Designing a nanobody against antibiotic biosynthesis monooxygenase

Target, antibiotic biosynthesis monooxygenase: MIKVLIERVIAEGLEVPYEAAARNILQRAIQSPGYLFGESFIDMQRPNYRFVIVTWQNYHSWERWEQSPERRECLDAFAPLLLEEEKITLLEPL

Starting binder, a nanobody numbered sequentially: QVQLVESGGGLVQAGGSLRLSCTASGYTDDIASMAWYRQAPGKERELVAAITDSGTKLYADSVKGRFTISRDNTKNTVSLQMDSLKPEDTAVYYCNAFVWSRGSFSFRLFWGQGTQVTVSS

Modelled complex:
Amino acid sequence: MIKVLIERVIAEGLEVPYEAAARNILQRAIQSPGYLFGESFIDMQRPNYRFVIVTWQNYHSWERWEQSPERRECLDAFAPLLLEEEKITLLEPL
Amino acid sequence: QVQLVESGGGLVQAGGSLRLSCTASGYTDDIASMAWYRQAPGKERELVAAITDSGTKLYADSVKGRFTISRDNTKNTVSLQMDSLKPEDTAVYYCNAFVWSRGSFSFRLFWGQGTQVTVSS
Repeated sequence: MIKVLIERVIAEGLEVPYEAAARNILQRAIQSPGYLFGESFIDMQRPNYRFVIVTWQNYHSWERWEQSPERRECLDAFAPLLLEEEKITLLEPL
Repeated sequence: QVQLVESGGGLVQAGGSLRLSCTASGYTDDIASMAWYRQAPGKERELVAAITDSGTKLYADSVKGRFTISRDNTKNTVSLQMDSLKPEDTAVYYCNAFVWSRGSFSFRLFWGQGTQVTVSS
């Protein structure tokens, strides 16, 4: 089991269209083998700073999803709303 | 590395038109989406228009109906036709591009240097 922390910085005023697109990418990820769970978060002090924590069965399940045409298509839909490249941190239980 | 070069900025009277162009060079085969942002003095950089890999177009409400984004994938060029220009459209206009990088499991974001658009009354 691994967790993937995804951090995104959204252009101000584009939070609503981002939230719709972010929901779509999570809905697509649910259909990928090895997906377990996902949650979205917002920085309480900086509303344009967004976080997603996704739990995958293992690294290979995440890697297959990350490299998938489905993930690429979802990202293309909201990438123009981002001010920075998304930051991805892979985590395993201590 | 991708390099983005903007052109077509300048001084124009209110109600006039300009056409901005942005050409990507370098690792251009993997460009997914391209966008125009703008920044006026003392303001945050804001989205003006974007075009995705699938051809979906996005516009800021303030420019909808006046600006048109288009893209020529054979030349990796995005254009912004700006009609009915207003003094509030005065800003530096930046092109950006998202480049899909399979080997790094992420996209890369590149920005141009910007082109000045000044709309006088």

All structures and binding effects described here were predicted by computation, not measured in a laboratory.

1. The first mutant combined T52E, F98V, R102Y and S106D, and the modelled interface deteriorated sharply, leaving no reliable pose. In the starting binder, F98 in CDR3 had rested against the target's A79 and L82, and valine may have been too short to cover them. The two new acids could also have been unwelcome on this acid-rich target surface. The starting design remained the parent sequence.

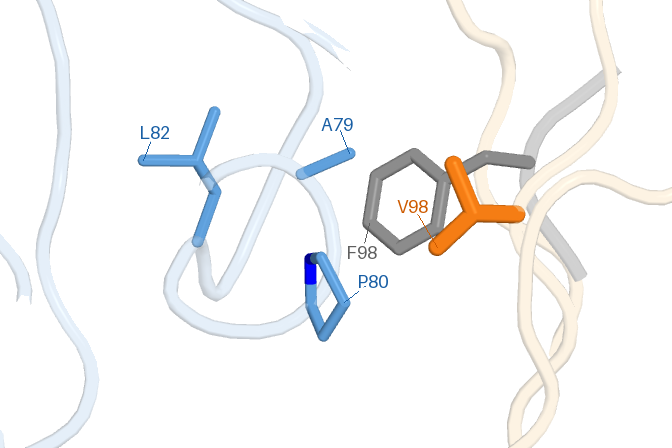
Binder replacement F98V near target A79, P80 and L82, with the old side chain in gray, the new one in orange and target residues in blue. The close-ups each come from a single predicted structure, whose polar contacts are dashed; the text counts only contacts that most of the models share.

2. With T52Q, D53S, F98L and R108S, the modelled interaction became much weaker. Besides shrinking F98, this set removed the arginine that formed a salt bridge with the target's E85. Either loss could have mattered, but no dependable pose emerged to tell them apart.

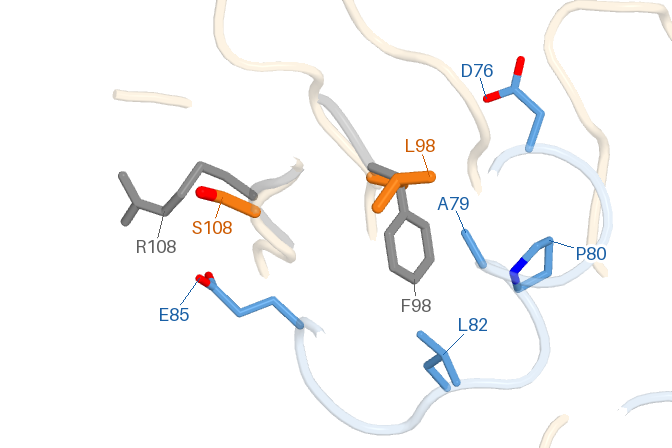
Binder replacements F98L and R108S near target D76, A79, P80, L82 and E85.

3. S33F, a lone replacement in CDR1, made the modelled interface far worse. The small serine had sat against the target's P80. The mutant had no settled pose, which suggests that there was too little room beside the proline for a phenyl ring.

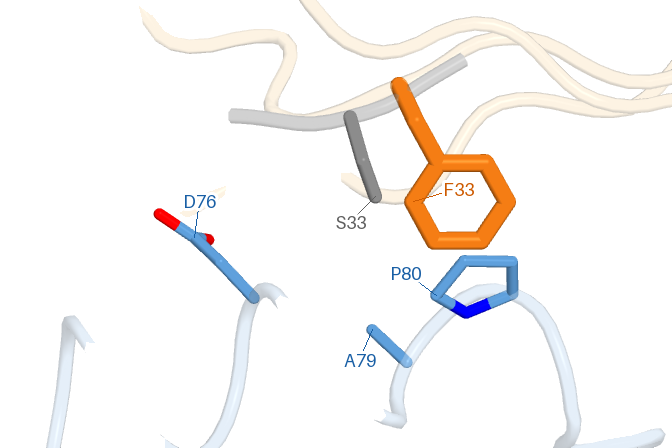
Binder replacement S33F near target D76, A79 and P80.

4. L58I, F105Y, F107Y and R108K went in together, and the modelled interface improved. In CDR3, F107 had lain against the target's L75, L82 and E86. Tyrosine kept a ring there and added a hydroxyl, and it formed hydrogen bonds to both the side chain and backbone of E86. Y105 shifted from the target's E66 and Q67 to Q67, S68, P69 and R72, while I58 in CDR2 settled against P80. K108 still touched target E85, but without the salt bridge. Elsewhere, the binder's W100 gained a hydrogen bond to target D76 as D53 lost one. The bonds to E86 were a plausible source of the gain, though no replacement was tested alone. This mutant became the parent sequence.

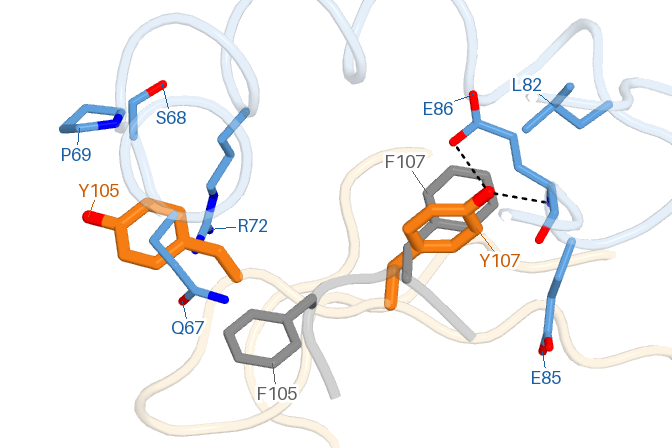
Binder replacements F107Y and F105Y near target Q67, S68, P69, R72, L82, E85 and E86.

5. The set S33R, Y105L, Y107V and L109I weakened the modelled interaction greatly, and no convincing pose remained. It stripped both CDR3 tyrosines of their rings and hydroxyls, and valine could not reproduce the side-chain hydrogen bonding to target E86. A long arginine at binder position 33 may also have crowded the target's P80.

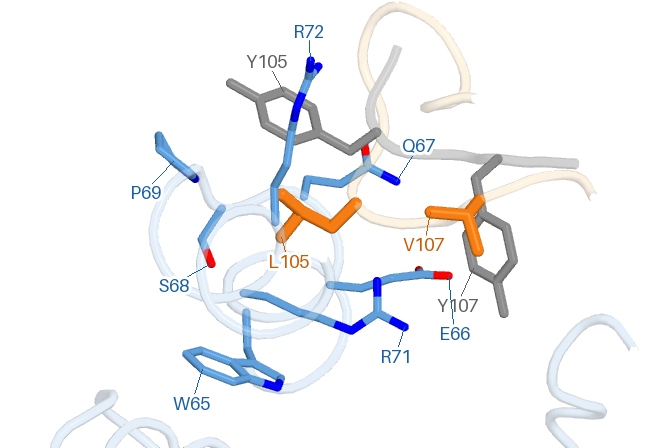
Binder replacements Y105L and Y107V, laid onto the parent's pose, with target W65, E66, Q67, S68, P69, R71 and R72.

6. After D53K, the modelled interaction got stronger. The CDR2 aspartate had no lasting contact in the parent sequence, whereas lysine formed a salt bridge with the target's D76. Reversing the charge beside that acid apparently outweighed both the lysine's closeness to the target's positive R72 and the loss of Y105's contact with that arginine. D53K was carried forward.

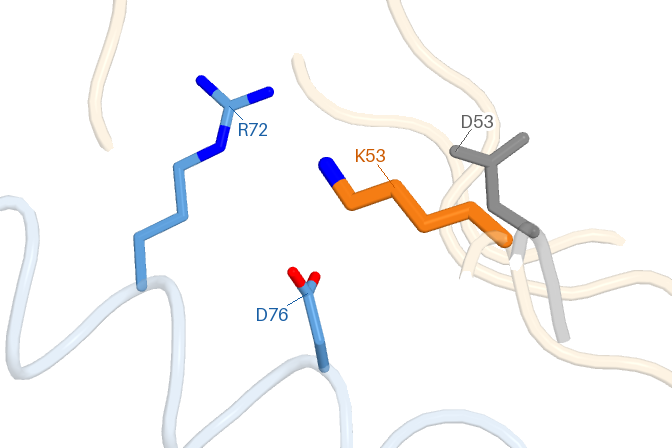
Binder replacement D53K near target R72 and D76.

7. Combining S33A, T52I, I58W and Y105L caused a steep deterioration of the modelled interface, with no clear pose. The binder's T52 and I58 had both leaned on the target's P80, so larger side chains, especially tryptophan, may have disturbed that fit. Position 105 also lost the ring that had covered target E66 and Q67.

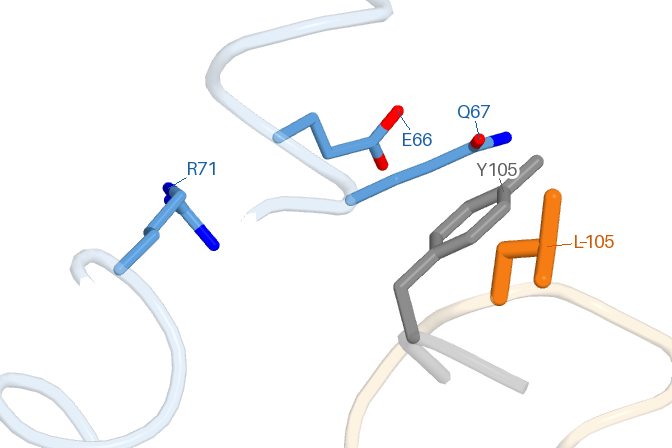
Binder replacement Y105L near target E66, Q67 and R71.

8. S104G left the modelled interface about the same. Serine and glycine at this CDR3 position both merely grazed the target's R72, so the serine side chain seemed to contribute little. The parent sequence kept S104.

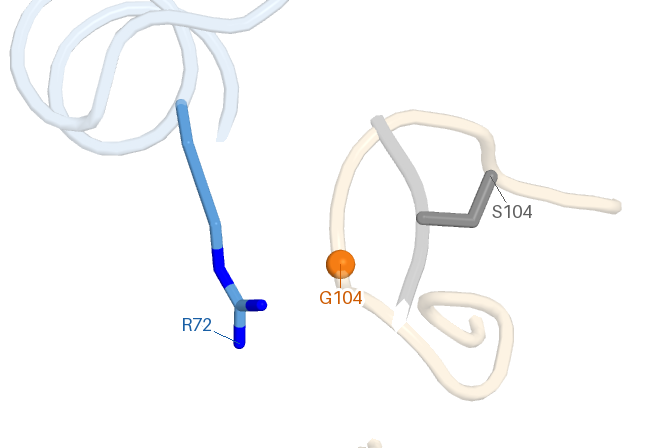
Binder replacement S104G near target R72.

9. D29S made no appreciable difference to the modelled interaction. Neither residue at this CDR1 position held a contact with the target, so the charge was probably too distant to matter. The replacement was not kept.

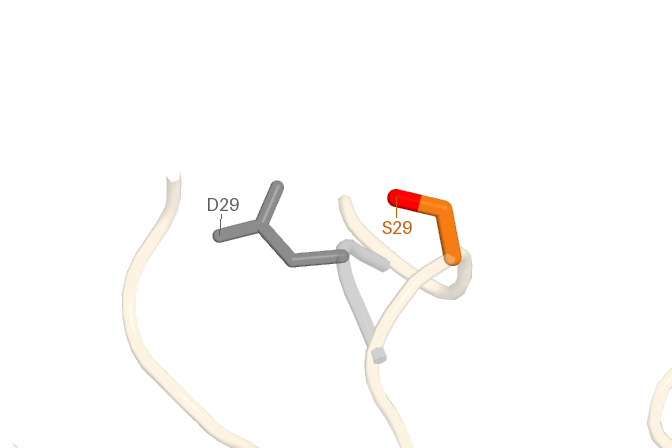
Binder replacement D29S, with the old binder laid onto the new pose and no target residue near enough to draw.

10. A32S, G103D, S104G and L109I together strengthened the modelled interaction. In CDR1, alanine had only brushed the target's D76, but serine formed a hydrogen bond to it, and the binder's K53 and W100 now packed against it too. The backbone of G104 bonded to target R72, which it had not done when S104G was tried alone. I109 preserved leucine's contacts with target L82, E84 and E85, D103 made no steady contact, and I58 eased away from P80. The closer fit around D76 and R72 may explain the gain, though the credit cannot be divided. All four replacements entered the parent sequence.

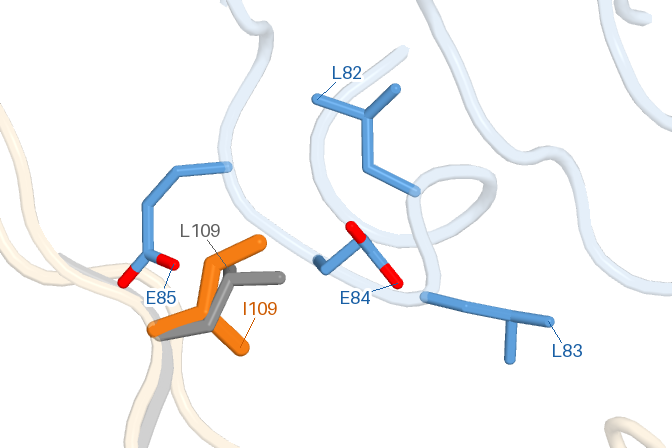
Binder replacement L109I near target L82, L83, E84 and E85.

11. With I58R, Y105K, Y107E and I109H, the modelled interface deteriorated severely and the pose became uncertain. The binder's Y105 had by now been hydrogen bonding to target Q67 and R71, and Y107 to E86. Both rings were lost, and glutamate at 107 would probably be repelled by the target's E85 and E86.

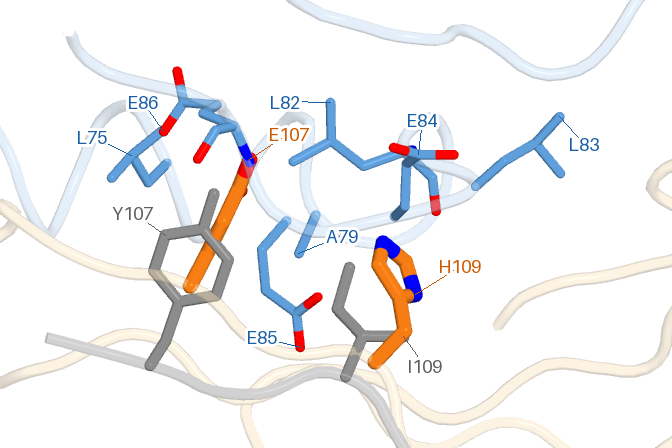
Binder replacements Y107E and I109H, laid onto the parent's pose, with target L75, A79, L82, L83, E84, E85 and E86.

12. S32G, S33D, F98K and Y107F gave a much weaker modelled interaction. Here a pose survived, so the losses could be seen. G32 made no hydrogen bond to target D76, and F107 gave up both bonds to E86, lying against A79 and L82 instead. D33 still touched the target's P80, but the binder's framework Y37 lost its hydrogen bond to that proline and its contact with A11, while A50 also left P80. K98 bonded to the backbone of target A79 and L82, evidently without making up for the rest.

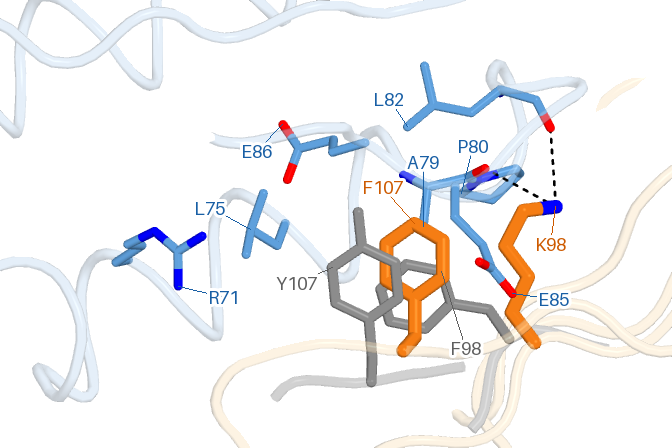
Binder replacements Y107F and F98K near target R71, L75, A79, P80, L82, E85 and E86.

13. W100N alone made the modelled interface deteriorate greatly. This CDR3 tryptophan had spread across the target's R72, L75 and D76 and formed a hydrogen bond to D76. Asparagine kept the bond and still touched R72, but no longer packed against L75 or D76. The binder's K53 and Y105 lost contacts as well, although I58 and Y107 picked some up. Since the hydrogen bond survived, the broad ring was probably what mattered, both covering the helix and supporting its neighbours.

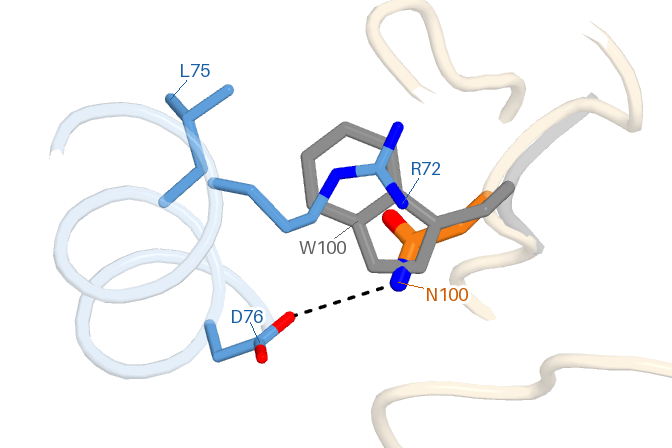
Binder replacement W100N near target R72, L75 and D76.

14. The modelled interaction fell off steeply with D30R, S32D, I58A and Y107N, and no trustworthy pose was found. In CDR1, D30 had formed a salt bridge with the target's R72, and S32 had bonded to D76. The replacements put a like charge opposite each partner, which probably caused repulsion. Asparagine at 107 may also have been too short to reach target E86.

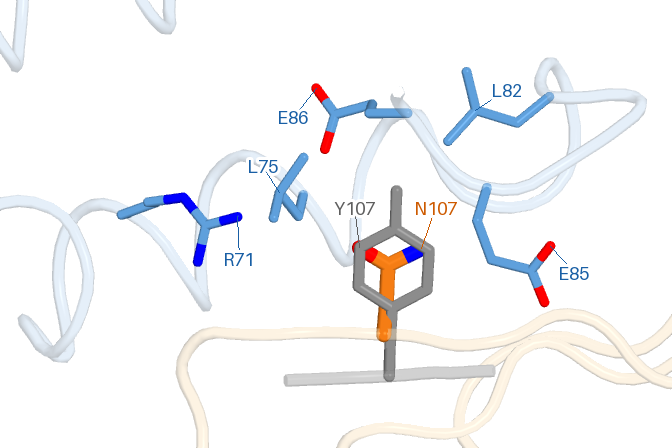
Binder replacement Y107N, laid onto the parent's pose, with target R71, L75, L82, E85 and E86.

15. S33I, A50W, F98I and K108Y made the modelled interface much poorer, with no well-defined pose. The binder's S33 and A50 had both fitted against the target's P80, and enlarging them plausibly crowded it, as S33F had suggested. The ring of F98 was also removed from target A79.

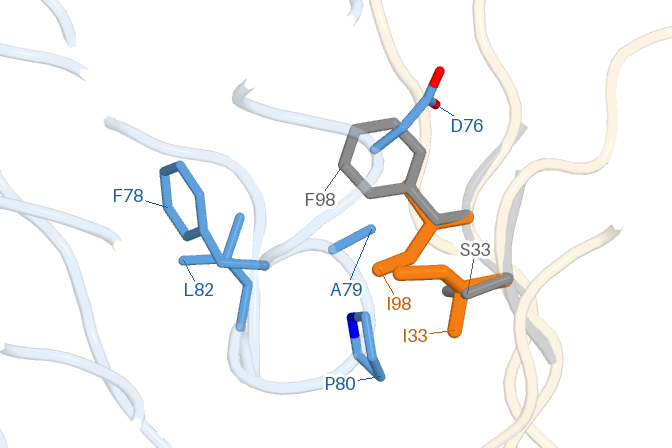
Binder replacements F98I and S33I, laid onto the parent's pose, with target D76, F78, A79, P80 and L82.

16. F98I, G104V, Y105Q and I109R left the modelled interaction far weaker and the pose unresolved. Two CDR3 rings were lost, and valine may have restricted the backbone shape that let G104 bond to target R72. Arginine at 109 might have suited the target's E84 and E85, but it displaced a hydrophobic side chain from L82. Which replacement did the most harm was unclear.

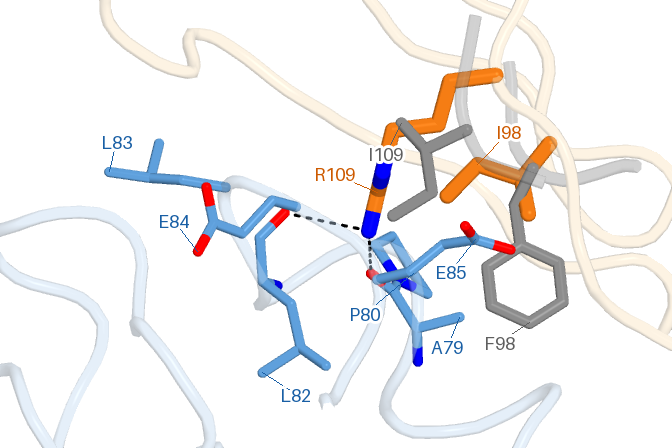
Binder replacements I109R and F98I near target A79, P80, L82, L83, E84 and E85.

The best design was mutant 10, which carried A32S, D53K, L58I, G103D, S104G, F105Y, F107Y, R108K and L109I. Its modelled interface was confidently placed and far better than that of the starting binder.

Final sequence: QVQLVESGGGLVQAGGSLRLSCTASGYTDDISSMAWYRQAPGKERELVAAITKSGTKIYADSVKGRFTISRDNTKNTVSLQMDSLKPEDTAVYYCNAFVWSRDGYSYKIFWGQGTQVTVSS

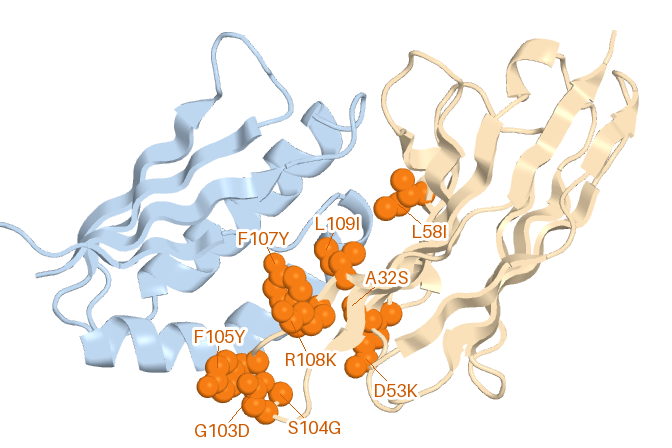
The whole final complex, with the target in pale blue, the binder in pale orange and side chains that differ from the start as orange spheres.

Against this target, the predictions favored an aromatic-rich CDR3. The firmest evidence was for the binder's W100, lying across target R72, L75 and D76. Combined replacements also supported F98 against target A79 and tyrosines at 105 and 107, which bonded to target Q67, R71 and E86. Leucine or isoleucine at binder position 109 covered target L82 while its backbone bonded to E85.

Around the target's D76 and R72, the predictions favored complementary partners: lysine at binder position 53, which helped on its own, along with serine at 32 and aspartate at 30. The target's P80 sat among the binder's small S33, A50 and T52, and framework Y37, L47 and W111 covered target A11, L14 and L83. The changes to avoid, by these predictions, were adding bulk around P80, removing the CDR3 rings, and placing acids opposite the target's D76, E85 or E86.